Scientist: The target is a DNA-binding NtrC family response regulator from Hyphomicrobiales, possibly just one domain.

Target: MAPFRVLILEDDAILALDLATIVCCWTDADVTSCRSVAQARRALSGGFDFALLDVDVQDGKSYEFARSLKDRSLPFAFVSGSDADDAPDELRDAAFISKPYDQRAIERLVAANAGARRHP

Starting nanobody: QVQLVESGGGLVQAGGSLRLSCAASGRTSSIYIMGWFRQAPGKEREFVAAIRWYSGTTYYADSVKGRFTISRDNAKNTVYLQMNSLKPEDTAVYYCAAITPSLSPDGVTIFRNYWGQGTQVTVSS

The two are predicted to dock like this:
């Protein structure tokens, strides 16, 4: 059976490890962790089921990348210290978890998306 | 590459106990987390418990908190799951998992699960 595949965009190494731990432990997913939007764009060819995106990473804001995920109907959520209301209008209905995040909020979000994918 | 071998499964009466073991071999220095998942007939594989290999920090699914305890022996590259107060709904194939990070040539970090073959746990009423 193909694993649930999650893309994480986060340039803080400690936070990236923490998010990956939560995802891997609670959903049995394979995780790809990218530190820049450029890396994330290249990684997309590998195929993913869900993404967790920081807004501000080392090469800019992730909004245009998130828009491209929306165009592909790839579910995603923001996990960021940025204000959710700063997002472009077309992204304001995206799920948003504020930093510092509650581990259980990440668990519930990822599990809900893993369950939906496995029970279409 | 990591190889995982589970042992300790079996048939047990409700209320009883079992202890599962999982020995890791191969590139064990790259192990970041070890843990247990389970899959009952007709259900998806679900998380049970995990332990961070070096710090010893533990994580448990809500359904097993207070009844199951995960532990490790770093010298033996082995993780254990002590299962107490077993219930019929704990009946499943239990899989050992190891999570290893690796760096791709493109500089992204990939976290993959390595899996054992599983061991059957059956809890009769």
């Amino acid at each position: 059976m193909a694993p649930f595949r999650v893309l994480i965009l986060e340039d803080d190494a400690i936070l990236a490890l923490d998010l990956a731990t939560i995802v891997c432990c609670w959903t049995d997913a394979d995780v790809t962790s990218c530190r820049s939007v450029a890396q994330a764009r290249r990684a997309l060819s590998g195929g993913f089921d869900f993404a967790l995106l920081d807004v501000d990473v080392q090469d800019g804001k992730s909004y245009e990348f998130a828009r491209s995920l929306k165009d592909r109907s790839l579910p995603f959520a923001f996990v960021s210290g940025s204000d959710a209301d700063d997002a472009p209008d077309e992204l304001r209905d995206a799920a948003f978890i504020s930093k510092p995040y509650d581990q259980r909020a990440i668990e519930r979000l990822v599990a809900a998306n893993a369950g939906a994918r496995r029970h279409p | 590459q990591v190889q995982l071998v589970e042992s300790g499964g079996g048939l047990v009466q409700a209320g009883g106990s079992l202890r599962l073991s999982c020995a890791a071999s191969g590139r064990t220095s790259s192990i970041y987390i070890m843990g247990w998942f389970r899959q009952a007939p007709g259900k998806e594989r679900e998380f049970v418990a995990a332990i961070r290999w070096y710090s010893g920090t533990t994580y448990y699914a809500d359904s097993v908190k207070g009844r199951f305890t995960i532990s490790r022996d770093n010298a033996k590259n082995t993780v254990y799951l002590q299962m107490n107060s077993l219930k019929p709904e704990d009946t499943a194939v239990y899989y050992c998992a190891a999570i290893t990070p690796s760096l791709s040539p493109d500089g992204v970090t990939i976290f993959r699960n390595y899996w054992g073959q599983g061991t059957q746990v059956t809890v009769s009423s």

Numbering each chain sequentially, how does the nanobody sit?

Colleague: All structures and binding effects here are computed, not measured. The binder's CDR3 pairs backbones with the target's strand at Val31 and Ser33. Binder Ile33, Phe47 and Tyr59 cover a target helix around Thr21 and Cys25, and salt bridges reach the target's Asp18, Asp30 and Arg104. This design is our first reference.

Scientist: In CDR3, Ile110 only grazes the target's Val31 and Thr32. What does p.Ile110Trp do?

Colleague: That mutant is expected to be a weaker binder, and it has no reliable placement on the target. Perhaps the bulky indole disturbs the strand pairing.

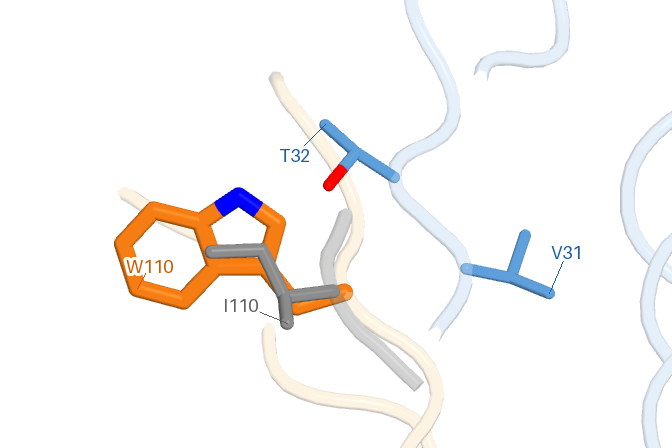
Edit p.Ile110Trp near target Val31 and Thr32, with the old side chain gray, the new one orange and target residues blue. Only one of the repeated predictions is pictured each time, with dashes for its possible hydrogen bonds; the text follows the consensus of the predictions, so the two can differ.

Scientist: Nearby, Val108 rests against the target's Cys34 and Gln39. And p.Val108Ile?

Colleague: Predicted binding is about the same, so the reference stays. Isoleucine meets the same residues, its extra carbon apparently adding little.

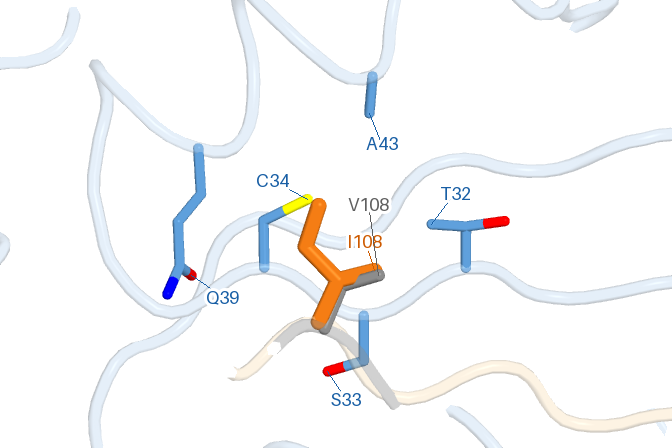
Edit p.Val108Ile with target Cys34 and Gln39.

Scientist: CDR3's Arg112 forms a salt bridge with target Asp30. What about p.Arg112Lys?

Colleague: It is expected to bind about equally, and the edit is left behind. Lysine keeps the bridge, suggesting either positive side chain serves.

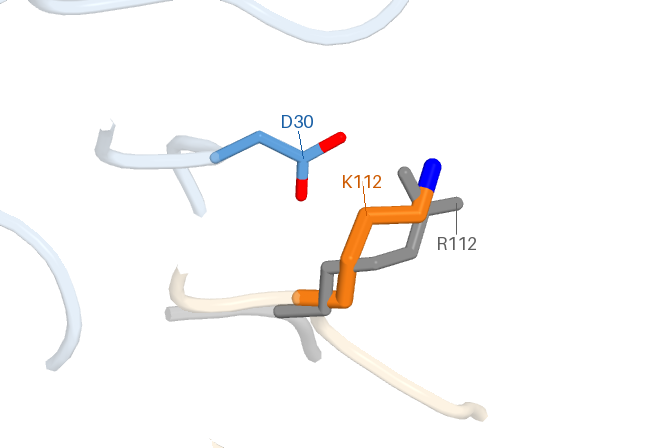
Edit p.Arg112Lys with target Asp30.

Scientist: CDR1's Ile33 touches target Thr21 and Cys25, while CDR3's Phe111 lies against target Leu17, Ala20, Val31 and Ser33. What of p.Ile33Leu with p.Phe111Ser?

Colleague: This is expected to be a stronger binder and becomes the reference. Leu33 keeps the same partners. Ser111 loses the ring's packing but retains the backbone bond to target Val31, and binder Pro101 reaches target Leu17. The loop may resettle favorably, but neither edit can be credited alone.

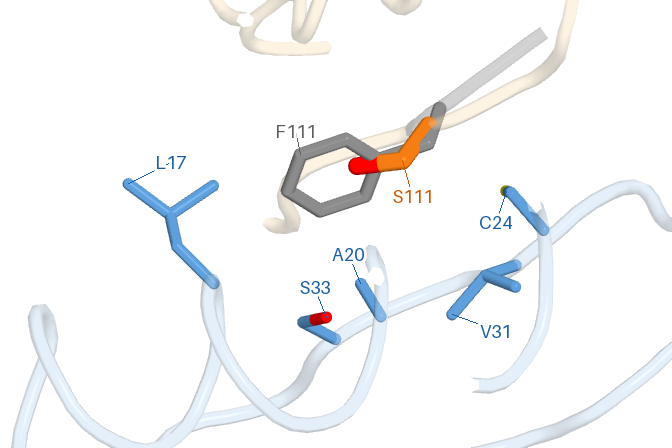
Edit p.Phe111Ser with target Leu17, Ala20 and Val31.

Scientist: Leu33 now covers target Thr21 and Cys25, and CDR2's Arg52 bridges to target Asp18. How about p.Leu33Gly with p.Arg52Pro?

Colleague: Little change in binding is expected, so the reference stands. Gly33 makes no lasting contact and the bridge goes. However, binder Pro52, Ala50 and Tyr54 meet target Thr21, Cys25 and Asp18 respectively, which may compensate.

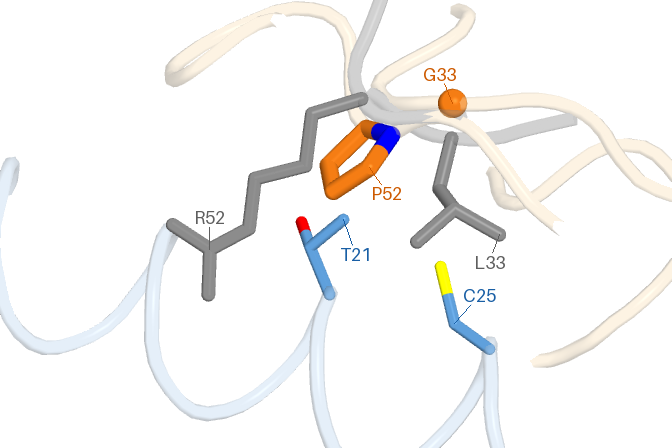
Edits p.Leu33Gly and p.Arg52Pro near target Thr21 and Cys25, with the old binder laid onto the new pose.

Scientist: Thr109 and Ser111 pair backbones with target Ser33 and Val31. What happens with p.Thr109Ala and p.Ser111Trp?

Colleague: A far weaker binder is expected, with no dependable pose. Alanine favors strands less than threonine, and tryptophan may crowd the site, so either could be responsible.

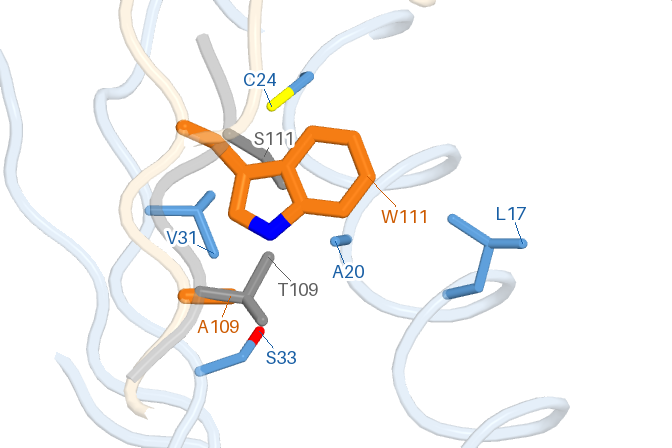
Edits p.Thr109Ala and p.Ser111Trp near target Ala20, Val31 and Ser33.

Scientist: In this reference, Val108 touches target Thr32, Cys34 and Gln39. And p.Val108Ser?

Colleague: The mutant is expected to be a weaker binder. Serine still reaches Cys34 and Gln39, but both it and binder Ile110 lose target Thr32. Reduced nonpolar packing probably costs something here.

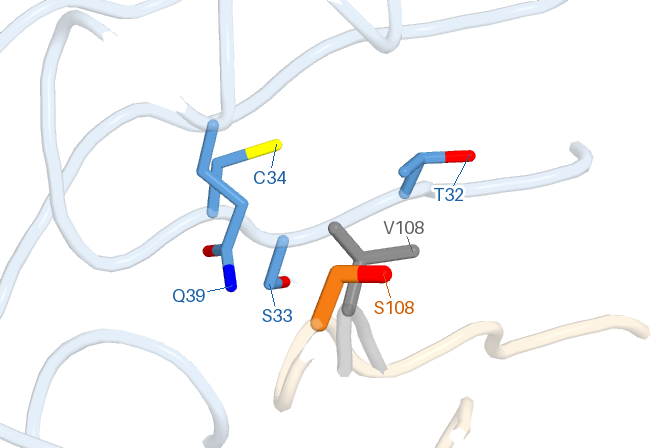
Edit p.Val108Ser with target Thr32, Cys34 and Gln39.

Scientist: Ser111 bonds to target Val31's backbone, and Arg112 lies against target Asp30, pairing charges. What about p.Ser111Thr with p.Arg112Gly?

Colleague: Together they are expected to give a weaker binder. Thr111 adds contact with target Ala20 and Cys24, but Gly112 only brushes Asp30. The lost bridge and glycine's flexibility are plausible causes, though the edits aren't separated.

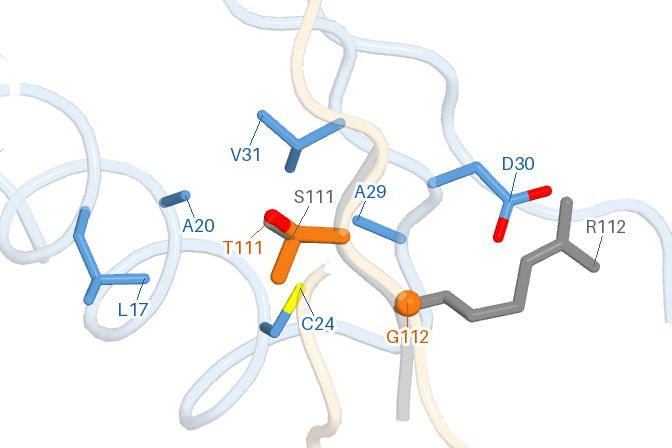
Edits p.Ser111Thr and p.Arg112Gly with target Ala20, Cys24 and Asp30.

Scientist: Ile110 leans on target Thr32, next to Ser111's bond with target Val31. How do p.Ile110Met and p.Ser111Arg fare?

Colleague: That mutant is expected to be a much weaker binder. Met110 takes over the Val31 bond and touches target Ala20, while Arg111 bridges to target Asp30. The strand seems to slip by one residue, which a new salt bridge apparently cannot offset.

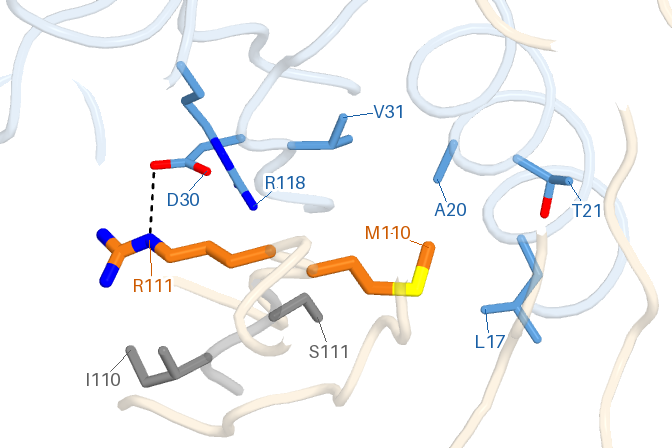
Edits p.Ile110Met and p.Ser111Arg near target Ala20, Asp30 and Val31, with the old binder laid onto the new pose.

Scientist: CDR1's Tyr32 touches target Leu17, and Arg52 still pairs with target Asp18. What of p.Tyr32Phe with p.Arg52Pro?

Colleague: The expectation is a weaker binder. Phe32 touches target Leu17 and Thr21, but Pro52 finds no steady partner. Unlike in the earlier proline mutant, nothing new covers Asp18, which may explain the difference.

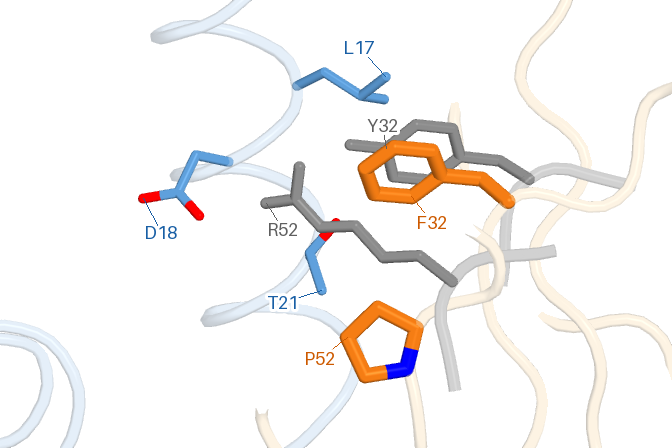
Edits p.Tyr32Phe and p.Arg52Pro with target Leu17, Asp18 and Thr21.

Scientist: CDR3's Asn113 hydrogen-bonds to the backbone of target Cys24. And p.Asn113His?

Colleague: It is expected to be a stronger binder, and is the new reference. Histidine bonds to the target backbone at Cys24, Thr27 and Ala29, and nestles against Cys24, Asp28 and Ala29. A polar ring likely suits this helix end, where backbone groups lack partners.

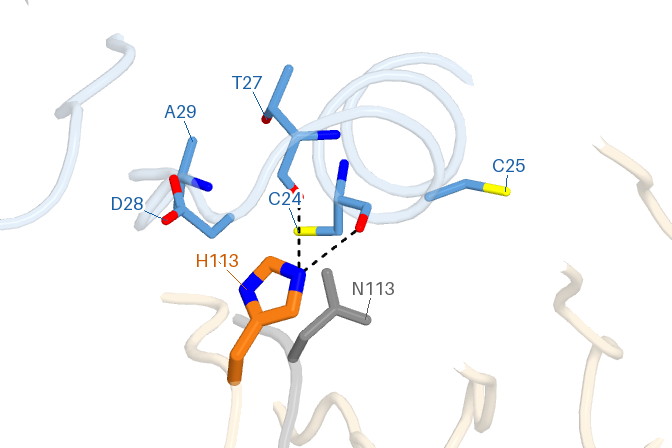
Edit p.Asn113His with target Cys24, Thr27, Asp28 and Ala29.

Scientist: With His113 bonded to that stretch of target backbone, what does p.His113Phe do?

Colleague: A far weaker binder is expected, and no trustworthy pose emerges. Phenylalanine is larger and lacks the nitrogens of histidine and asparagine, so hydrogen bonding probably matters more than having a ring.

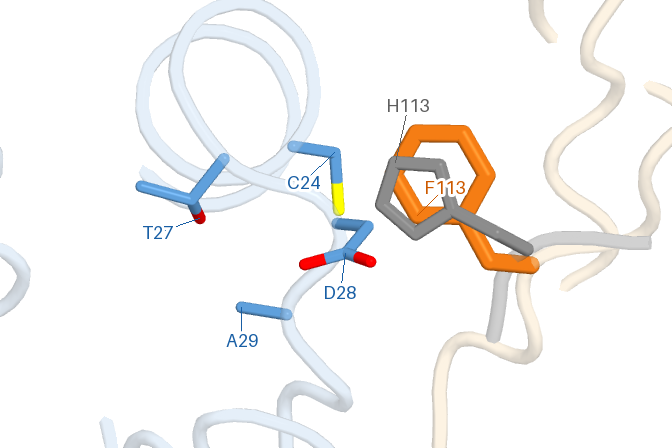
Edit p.His113Phe near target Cys24, Thr27 and Ala29.

Scientist: Tyr32 still touches target Leu17. What about p.Tyr32Phe alone?

Colleague: This mutant is expected to be a stronger binder and takes over as the reference. Phe32 keeps Leu17, so the contacts don't explain the gain, though shedding a hydroxyl may suit that greasy neighbor. It also points to Pro52 as the earlier pair's liability, albeit in a different background.

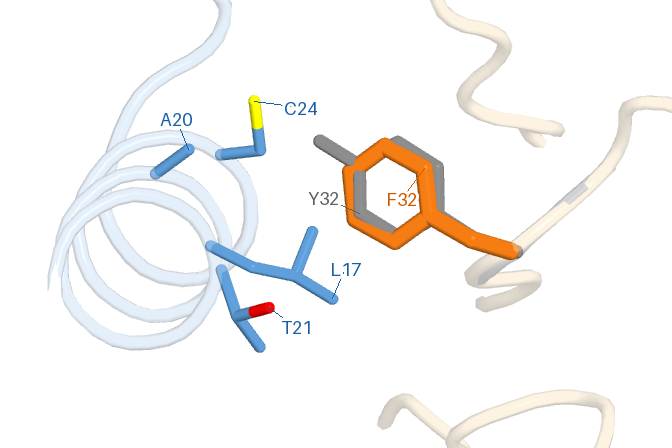
Edit p.Tyr32Phe with target Leu17 and Thr21.

Scientist: CDR2's Tyr59 spans target Thr21, Cys25 and Gln103, while CDR3's Asp106 skims target Gln39 and Arg42. And p.Tyr59Val with p.Asp106Leu?

Colleague: They are expected to make a weaker binder. Val59 merely grazes target Trp26, while Leu106 settles against Arg42. Losing the ring's broad coverage may be the cost, but so may removing a negative charge near arginine.

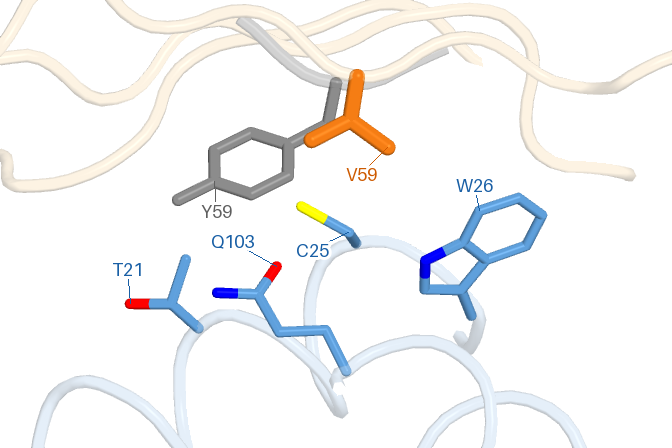
Edit p.Tyr59Val with target Thr21, Cys25, Trp26 and Gln103.

Scientist: Val108 contacts target Thr32, Cys34 and Gln39, and Ser111 holds target Val31's backbone. What about p.Val108Ser with p.Ser111Phe?

Colleague: A stronger binder is expected, and it becomes the reference. Ser108 retains only Cys34, while Phe111 keeps the backbone bond and again lies against target Leu17, Ala20 and Val31. Since Ser108 alone was unfavorable in an earlier reference, the restored ring probably drives the gain.

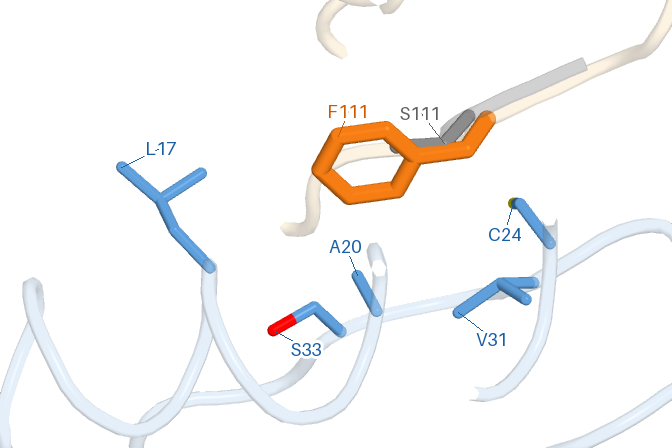
Edit p.Ser111Phe with target Leu17, Ala20 and Val31.

Scientist: Arg52 now lies against target Thr21 and hydrogen-bonds to it. What does p.Arg52Ile do?

Colleague: It is expected to be a weaker binder. Ile52 hardly reaches Thr21, and binder Leu33 and Tyr59 lose target Thr21 and Cys25 respectively. Arginine's reach and polar tip seem useful in this arrangement.

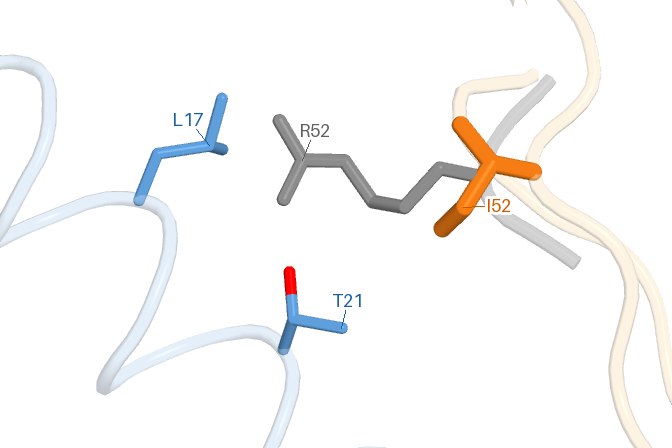
Edit p.Arg52Ile with target Leu17 and Thr21.

Scientist: Which design is best overall?

Colleague: The current reference, carrying p.Tyr32Phe, p.Ile33Leu, p.Val108Ser and p.Asn113His, with Phe111 back as it began. It is expected to be a far stronger binder than the start, and its modelled interface is confident.

Final nanobody: QVQLVESGGGLVQAGGSLRLSCAASGRTSSIFLMGWFRQAPGKEREFVAAIRWYSGTTYYADSVKGRFTISRDNAKNTVYLQMNSLKPEDTAVYYCAAITPSLSPDGSTIFRHYWGQGTQVTVSS

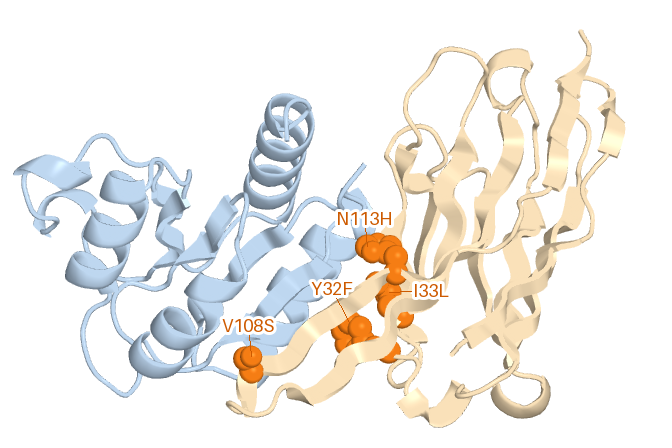
The final complex, with the target pale blue, the binder pale orange and side chains differing from the start as orange spheres.

Scientist: So what does this target want from a binder?

Colleague: The predictions favor a CDR3 strand held in register, with binder positions 109 and 111 paired to target Ser33 and Val31. Position 113 wants a hydrogen-bonding side chain, best histidine, for the backbone around target Cys24 and Ala29. Position 112 suits a positive residue beside target Asp30.

Along the target helix, they favor binder Phe32 against Leu17, with Leu33, Phe47 and Tyr59 covering Thr21, Cys25 and Trp26, and Arg52 bonding to Thr21. Binder position 111 accommodates serine or phenylalanine, depending on context. Position 108 takes valine or isoleucine, and serine there appears a tolerated cost.

They disfavor tryptophan at binder position 110, phenylalanine at 113 and isoleucine at 52. Tryptophan or arginine at 111, glycine at 112 and valine at 59 also look risky, although each appears only alongside another edit.